Scientist: The target is a universal stress protein from a Peptococcaceae bacterium: MFHKILVATDGSENALRAARFALELWRLQPEAKVALIHVYSVTPYTSVPPEAPFLPSLEKFIEEKSRQILDNTAKILQEAGVKVETITAEGEPGRVICDYAKKHGYDHIVIGARGSGLAELLFGSVAEKVVHLASCPVAVVK

The starting nanobody, numbered sequentially along its chain, is: QVQLVESGGGLVQVGGSLRLSCVVSGSVYSMPHVGWYRQAPGKRREMVADIFESGSKVYAGSVKGRFTISRDNAKKTSYLQMNNVKPEDTGVYYCRLGDDNDYWGQGTQVTVSS

The two are predicted to dock like this:
Amino acid sequence: MFHKILVATDGSENALRAARFALELWRLQPEAKVALIHVYSVTPYTSVPPEAPFLPSLEKFIEEKSRQILDNTAKILQEAGVKVETITAEGEPGRVICDYAKKHGYDHIVIGARGSGLAELLFGSVAEKVVHLASCPVAVVK
Amino acid sequence: QVQLVESGGGLVQVGGSLRLSCVVSGSVYSMPHVGWYRQAPGKRREMVADIFESGSKVYAGSVKGRFTISRDNAKKTSYLQMNNVKPEDTGVYYCRLGDDNDYWGQGTQVTVSS
Repeated sequence: MFHKILVATDGSENALRAARFALELWRLQPEAKVALIHVYSVTPYTSVPPEAPFLPSLEKFIEEKSRQILDNTAKILQEAGVKVETITAEGEPGRVICDYAKKHGYDHIVIGARGSGLAELLFGSVAEKVVHLASCPVAVVK
Repeated sequence: QVQLVESGGGLVQVGGSLRLSCVVSGSVYSMPHVGWYRQAPGKRREMVADIFESGSKVYAGSVKGRFTISRDNAKKTSYLQMNNVKPEDTGVYYCRLGDDNDYWGQGTQVTVSS
């Protein structure tokens, strides 16, 4: 069944619905391990002309934002009694989610169909890439 | 055959810093995926950080913002920079190689004292 579940979150409403779906999976098998992963990238930020090199400020901003996203998403699971592990990653989201899941033996990935981008698309670019690259079942949650 | 050797452990004061190294040797063509784990007395071994061959980095939530994983491809070495250490960081730190062959180093002890 589901023994080790990796939930991807960018803090969007779709990601929160993905966490609620993972909660329902956990209720069917409460021995399952549940982890949340949030992937950030400095590359899009560094492509914007910076006013000055603020690498320590950028790291602190990314750390705080990532923590807020993980905390908000984790609350859904924690309030129901799930022990949830939180993970922060740097890289291309679809690739790093799948690499991490494979390396650490996750047997199910849960991800929102779209992020905080355009709602008119059937799948966001991250969800599409995860479905393409994953070596385990993927639940894409709308 | 592949070997991993950790070094850099020791006694460090709360709030202090320490840098661990993991040297990968043997039949490798490029810097492989390296993971760092730790085990406190009486606890299970837990993931701390990963660095993938792509350069992508992953951190456990408990160490993000305090620890930094890096690598030197020429030396086939991964580093774990531990800053602002806390008593809960005490444990034996292990590096782990890559994907299919589950190679581990011998571990290096880190002890955080007040």

Colleague: The structures and outcomes here are all computed, with no measured affinities behind them.

Scientist: The first trial is His33Ser in the binder's CDR1, where the histidine rests against Lys103 on a target helix. What happens?

Colleague: It is predicted to stabilize the complex and becomes the parent sequence. Ser33 hydrogen bonds to target Lys103, which also gains a salt bridge with binder Asp50 and contact with binder Asp99. That lysine loses a backbone hydrogen bond from binder Gly98, but also its like-charge encounter with binder Arg96. Removing the ring probably lets it settle among better partners.

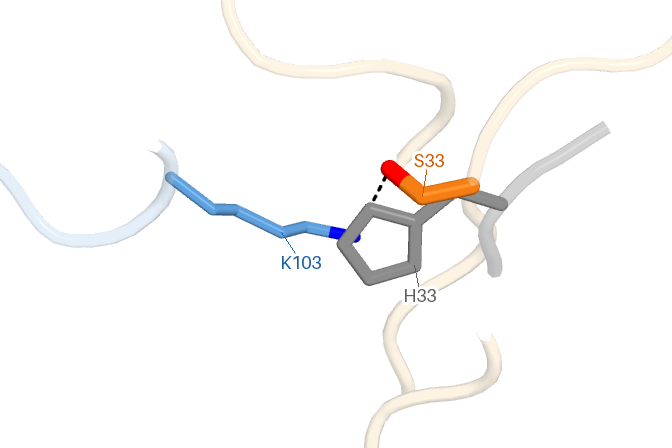
His33Ser is shown beside target Lys103, with the old side chain gray, the new one orange and the target blue. Each close-up shows one of several predicted models, with close polar atoms joined by dashes; only those that persist from model to model count as bonds in the text.

Scientist: What about Ser56Arg in CDR2? The serine lies against Val96 on the target helix.

Colleague: That brings a large predicted loss, and no reliable binding arrangement emerges. A long, charged side chain may fit poorly beside that valine, particularly with target Arg95 next door.

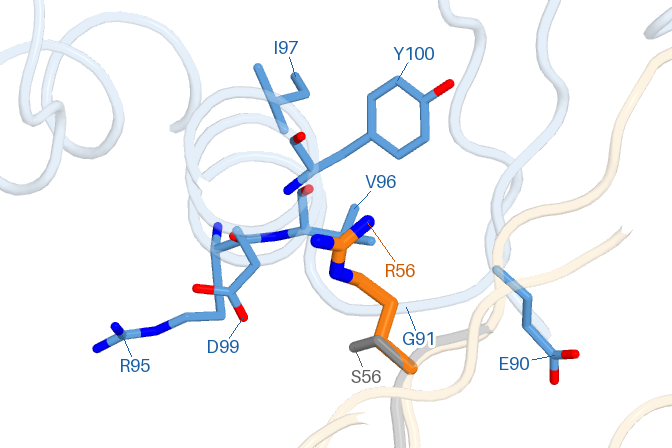
Ser56Arg is overlaid on the earlier design's pose, near target Glu90, Arg95, Val96, Asp99 and Tyr100.

Scientist: And Arg96Trp in CDR3, where the arginine only grazes target Lys103?

Colleague: This swap is predicted to boost binding, so it joins the parent sequence. Trp96 packs against target Lys103 and His104. The broad ring plausibly covers both side chains while removing a positive charge near the lysine.

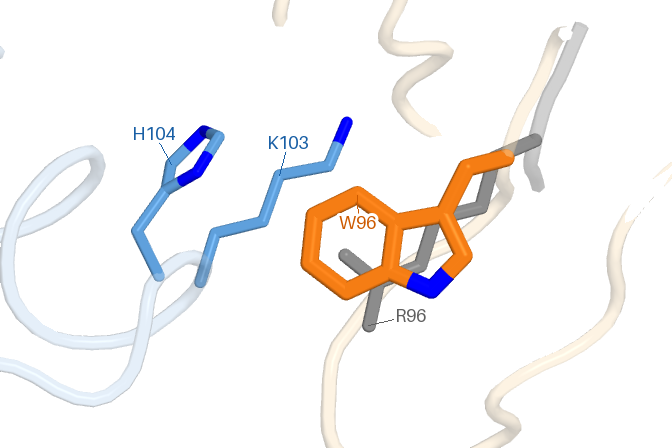
Arg96Trp is shown with target Lys103 and His104.

Scientist: Suppose Ser33Asn comes together with Lys57Tyr. Ser33 hydrogen bonds to target Lys103, and Lys57 in CDR2 pairs backbone to backbone with target Glu90.

Colleague: The pair is predicted to destabilize the complex severely, leaving its geometry uncertain. Asparagine might disturb the lysine's surroundings, or tyrosine the strand pairing, but their effects can't be separated.

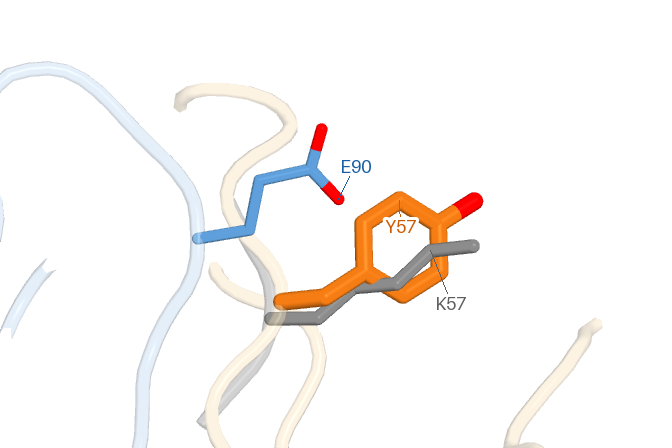
Lys57Tyr is shown next to target Glu90.

Scientist: How does Ser33Asp fare, replacing the hydroxyl that bonds to target Lys103 with a carboxylate?

Colleague: Predicted binding is essentially unchanged, and the parent sequence keeps serine. Asp33 makes only faint contact with the lysine. Binder Asp50 loses its salt bridge, while the backbone of binder Leu97 gains a hydrogen bond to Lys103. The added charge seems merely to reshuffle the lysine's partners.

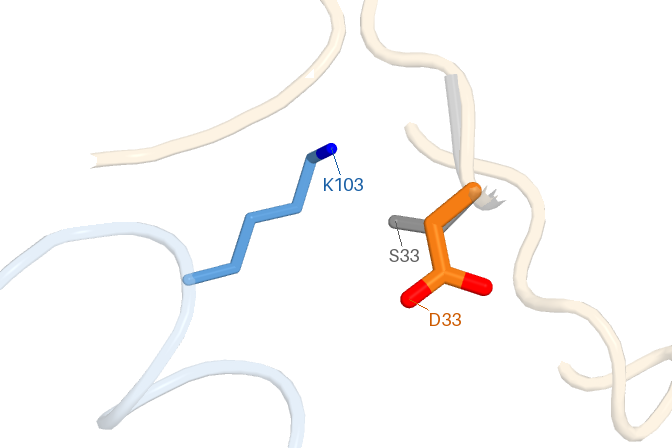
Ser33Asp is shown with target Lys103.

Scientist: What if Ser33Ile puts a hydrocarbon in place of that hydrogen-bonding serine?

Colleague: It is predicted to diminish binding sharply, with no dependable placement on the target. A bulky, branched, nonpolar group probably suits the space beside Lys103's charged tip poorly.

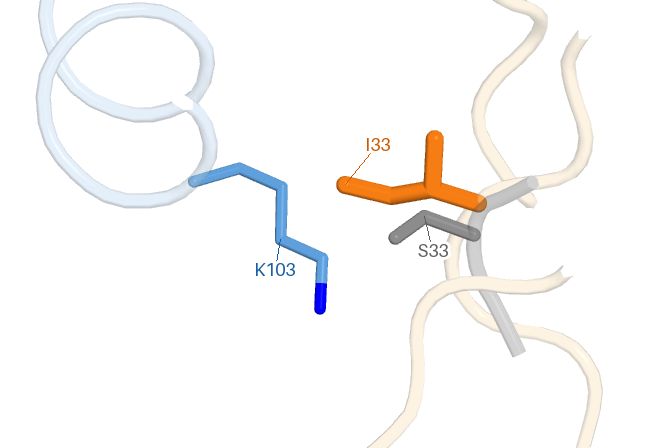
Ser33Ile is shown beside target Lys103.

Scientist: Then Ser33Glu, again replacing the serine that bonds to target Lys103?

Colleague: The predicted loss is large, and the binder finds no convincing position. Since aspartate is tolerated, glutamate's extra length is a likelier problem than its charge.

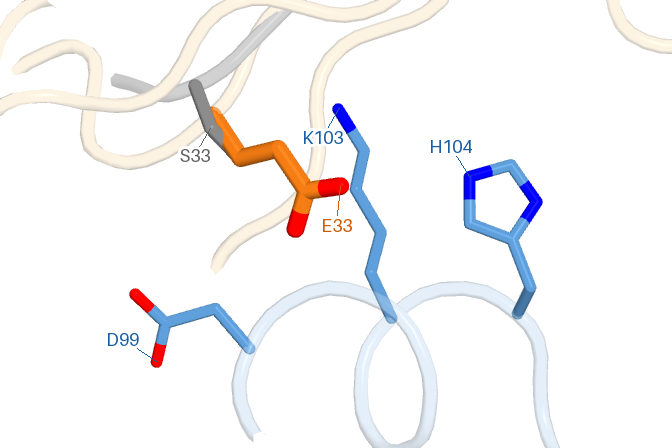
Ser33Glu is overlaid on the earlier design's pose, near target Asp99, Lys103 and His104.

Scientist: Ser33Thr keeps the hydroxyl that serine offers target Lys103 and adds a methyl. What follows?

Colleague: It is predicted to destabilize the complex strongly. Thr33 only brushes the lysine, binder Phe52 loses its packing there, and binder Ser56 comes away from target Val96. Threonine and isoleucine both branch right next to the backbone, a shape this position may not accommodate.

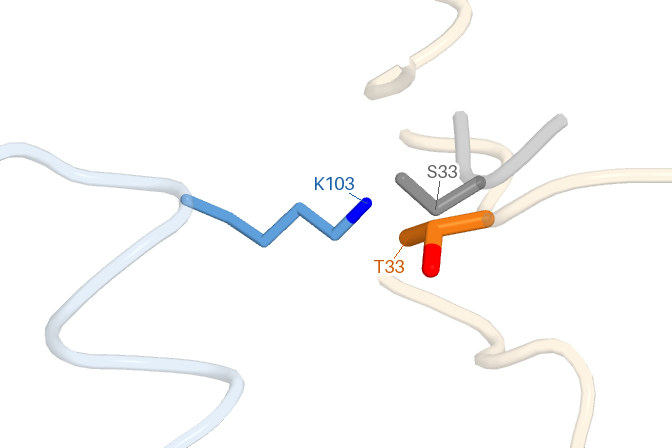
Ser33Thr is shown with target Lys103.

Scientist: In CDR2, Asp50 packs against target Lys103 and His104, forming a salt bridge with the first and a hydrogen bond with the second. What does Asp50Gln do?

Colleague: It causes a large predicted loss, with no trustworthy structure for the complex. Glutamine can hydrogen bond, but it is longer and neutral, so it probably cannot serve both residues as aspartate does.

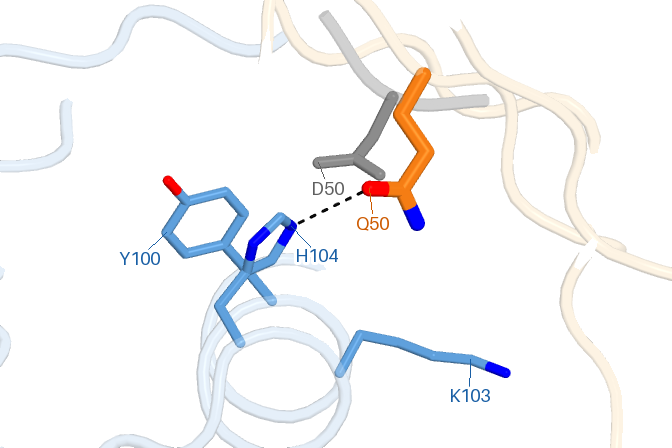
Asp50Gln is shown among target Tyr100, Lys103 and His104.

Scientist: And Val34Ile in CDR1, where the valine has only marginal contact with target Lys103?

Colleague: The prediction hardly moves, so valine stays. Ile34 is just as peripheral, although binder Ser33 picks up some packing against the lysine. The extra carbon apparently adds little to the interface.

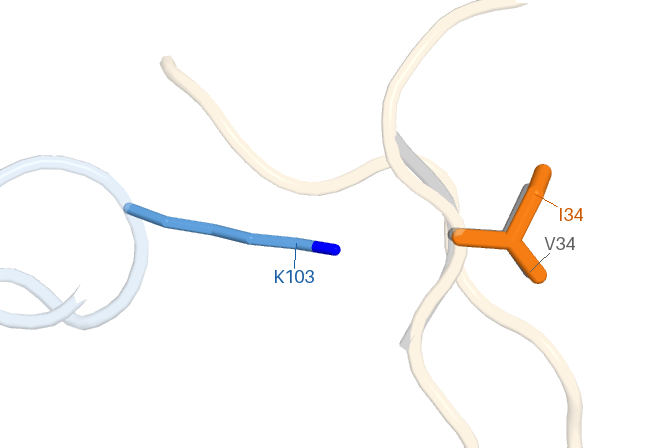
Val34Ile is shown near target Lys103.

Scientist: Now take Ser33Pro with Tyr59Phe. Ser33 bonds to target Lys103, and Tyr59 in CDR2 makes a backbone hydrogen bond with Thr88 on a target strand.

Colleague: Together they leave predicted binding about level, and neither is kept. Phe59 preserves the backbone bond, which needs no side-chain hydroxyl. Pro33 scarcely reaches the lysine, but the backbone of binder Trp96 now hydrogen bonds to it. Serine's bond thus looks replaceable, though one swap could be masking the other's effect.

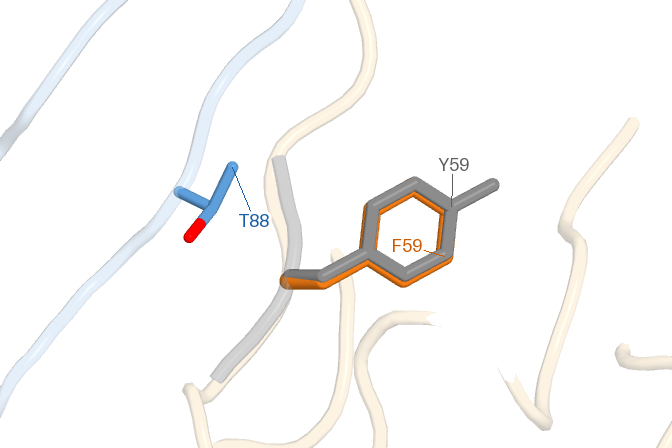
Tyr59Phe is shown beside target Thr88.

Scientist: Lys57 pairs with target Glu90 through its backbone. How does Lys57Thr compare?

Colleague: It is predicted to diminish binding. The backbone bond survives, so the contacts don't explain the drop. Lysine's longer-range attraction to the glutamate might matter.

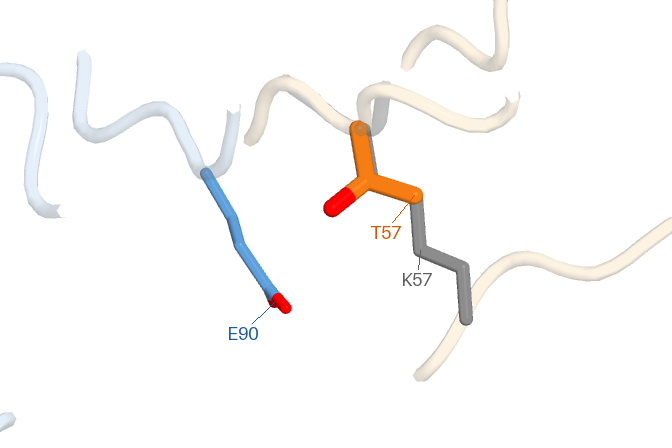
Lys57Thr is shown with target Glu90.

Scientist: What about Gly98Asp in CDR3? The glycine is just within reach of target Lys103.

Colleague: That is a predicted loss. Asp98 makes little contact with the lysine, and binder Ser33 loses its hydrogen bond there. The loop may depend on glycine's flexibility or lack of a side chain.

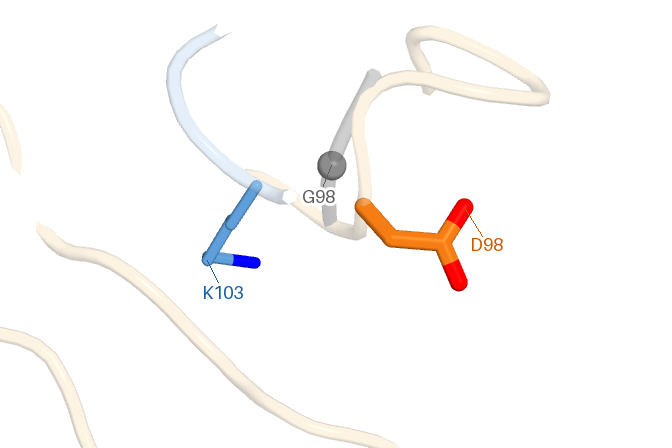
Gly98Asp is shown near target Lys103.

Scientist: And if Leu97His accompanies Gly98Asp? Both original CDR3 residues lightly touch target Lys103.

Colleague: The combination is predicted to destabilize the complex. Asp98 now packs against the lysine, while His97 has no lasting target contact. Gly98Asp is unfavorable alone too, so it may account for the result, and histidine offers no evident rescue.

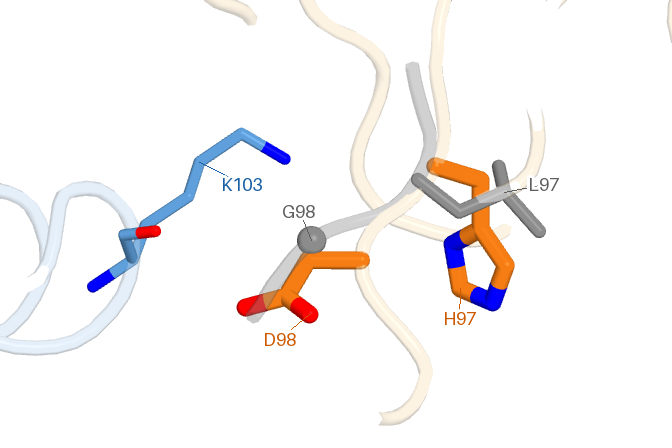
Leu97His and Gly98Asp are shown with target Lys103.

Scientist: How about Asp50Met, replacing the residue that salt-bridges to target Lys103 and hydrogen bonds to His104?

Colleague: A large loss is predicted, and the docking becomes uncertain. Methionine can neither form the salt bridge nor match the hydrogen bond. Taken with glutamine, this suggests the site needs a short, negatively charged side chain.

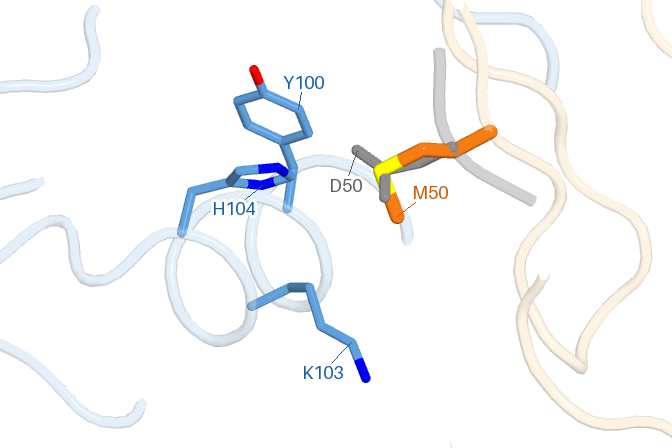
Asp50Met is shown among target Tyr100, Lys103 and His104.

Scientist: Consider Ser54Asn with Val58Ala, both in CDR2. Ser54 has no persistent target contact, and Val58 sits against target Ala89 and Tyr100.

Colleague: The pair gives a predicted gain, and both enter the parent sequence. Asn54 skims target Arg95 and Asp99, Ala58 retains the valine's partners, and binder Phe52 gains packing on target Val96. A smaller residue at 58 may let CDR2 sit closer, but neither swap can be credited alone.

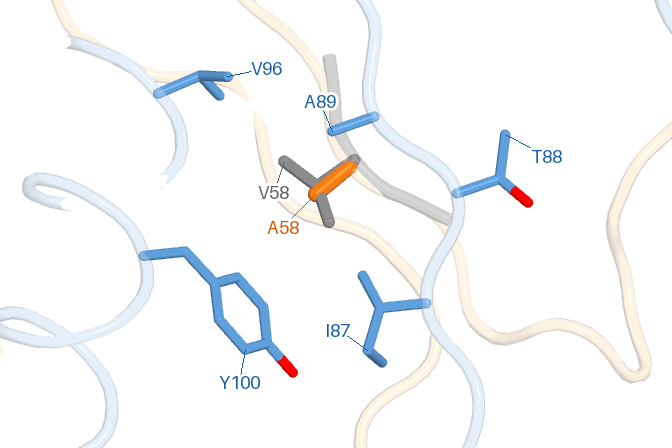
Val58Ala is shown with target Ile87, Thr88, Ala89, Val96 and Tyr100.

Scientist: Phe52 in CDR2 lies across target Val96, Asp99, Tyr100 and Lys103. What does Phe52Asp do?

Colleague: It is predicted to diminish binding greatly. Asp52 keeps only a glancing contact with Lys103, binder Asp50 stops packing on that lysine, and binder Ser56 leaves Val96. Binder Ser33 gains packing on Lys103, and framework contacts shift, bringing binder Glu46 near the like-charged target Glu85. A small carboxylate presumably cannot replace the ring's coverage of the helix, and it may repel target Asp99.

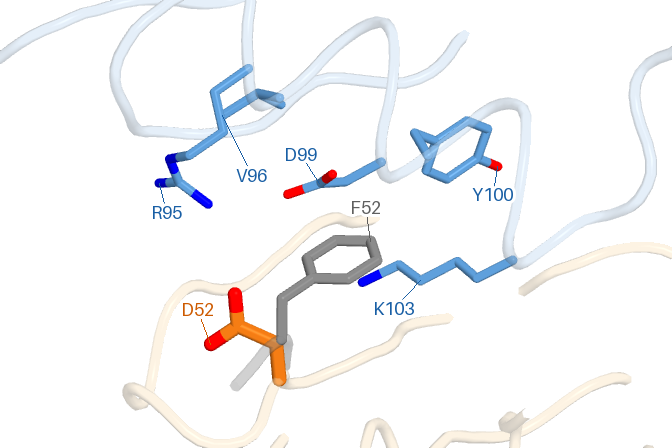
Phe52Asp is shown with target Arg95, Val96, Asp99, Tyr100 and Lys103.

Scientist: Which design comes out best overall?

Colleague: The one carrying His33Ser, Ser54Asn, Val58Ala and Arg96Trp. It has a confidently modelled interface and a large predicted gain over the start. Its sequence is: QVQLVESGGGLVQVGGSLRLSCVVSGSVYSMPSVGWYRQAPGKRREMVADIFENGSKAYAGSVKGRFTISRDNAKKTSYLQMNNVKPEDTGVYYCWLGDDNDYWGQGTQVTVSS

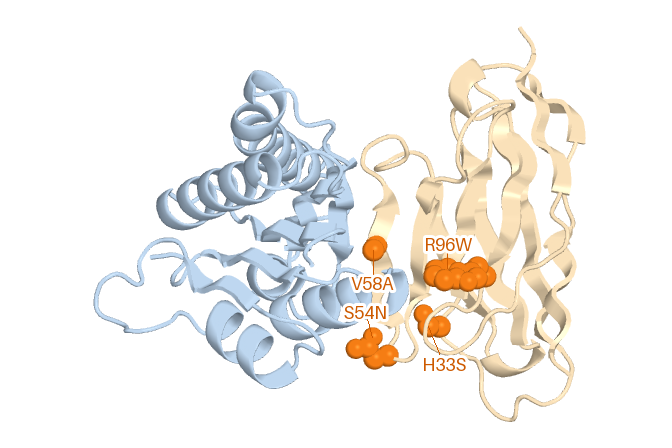
The final complex is shown with the target pale blue, the binder pale orange and the side chains that differ from the start as orange spheres.

Scientist: So what does this target want from a binder?

Colleague: The predictions favor a close fit around target Lys103 and His104. Binder Asp50 supplies a short acidic side chain for both, Trp96 adds aromatic cover, and framework Tyr37 hydrogen bonds to the histidine. Position 33 favors a compact residue such as serine. Aspartate is tolerated there, as is proline alongside Tyr59Phe.

Along the same helix, they favor the ring of binder Phe52 over target Val96, Asp99, Tyr100 and Lys103, with a small Ser56 beside it. Binder Met47 and Ala58 also pack on Tyr100, and Ala58 is favored in combination with Asn54. On the target strand, Glu90, Thr88 and Thr86 pair with the backbones of binder Lys57, Tyr59 and Gly61, and lysine is preferred to threonine at 57.

In the binder, the predictions argue against threonine, isoleucine or glutamate at 33, longer neutral residues at 50, arginine at 56, and aspartate at 52 or 98. An acid placed near target Lys103 is no guarantee of a predicted gain, probably because it must also fit the space.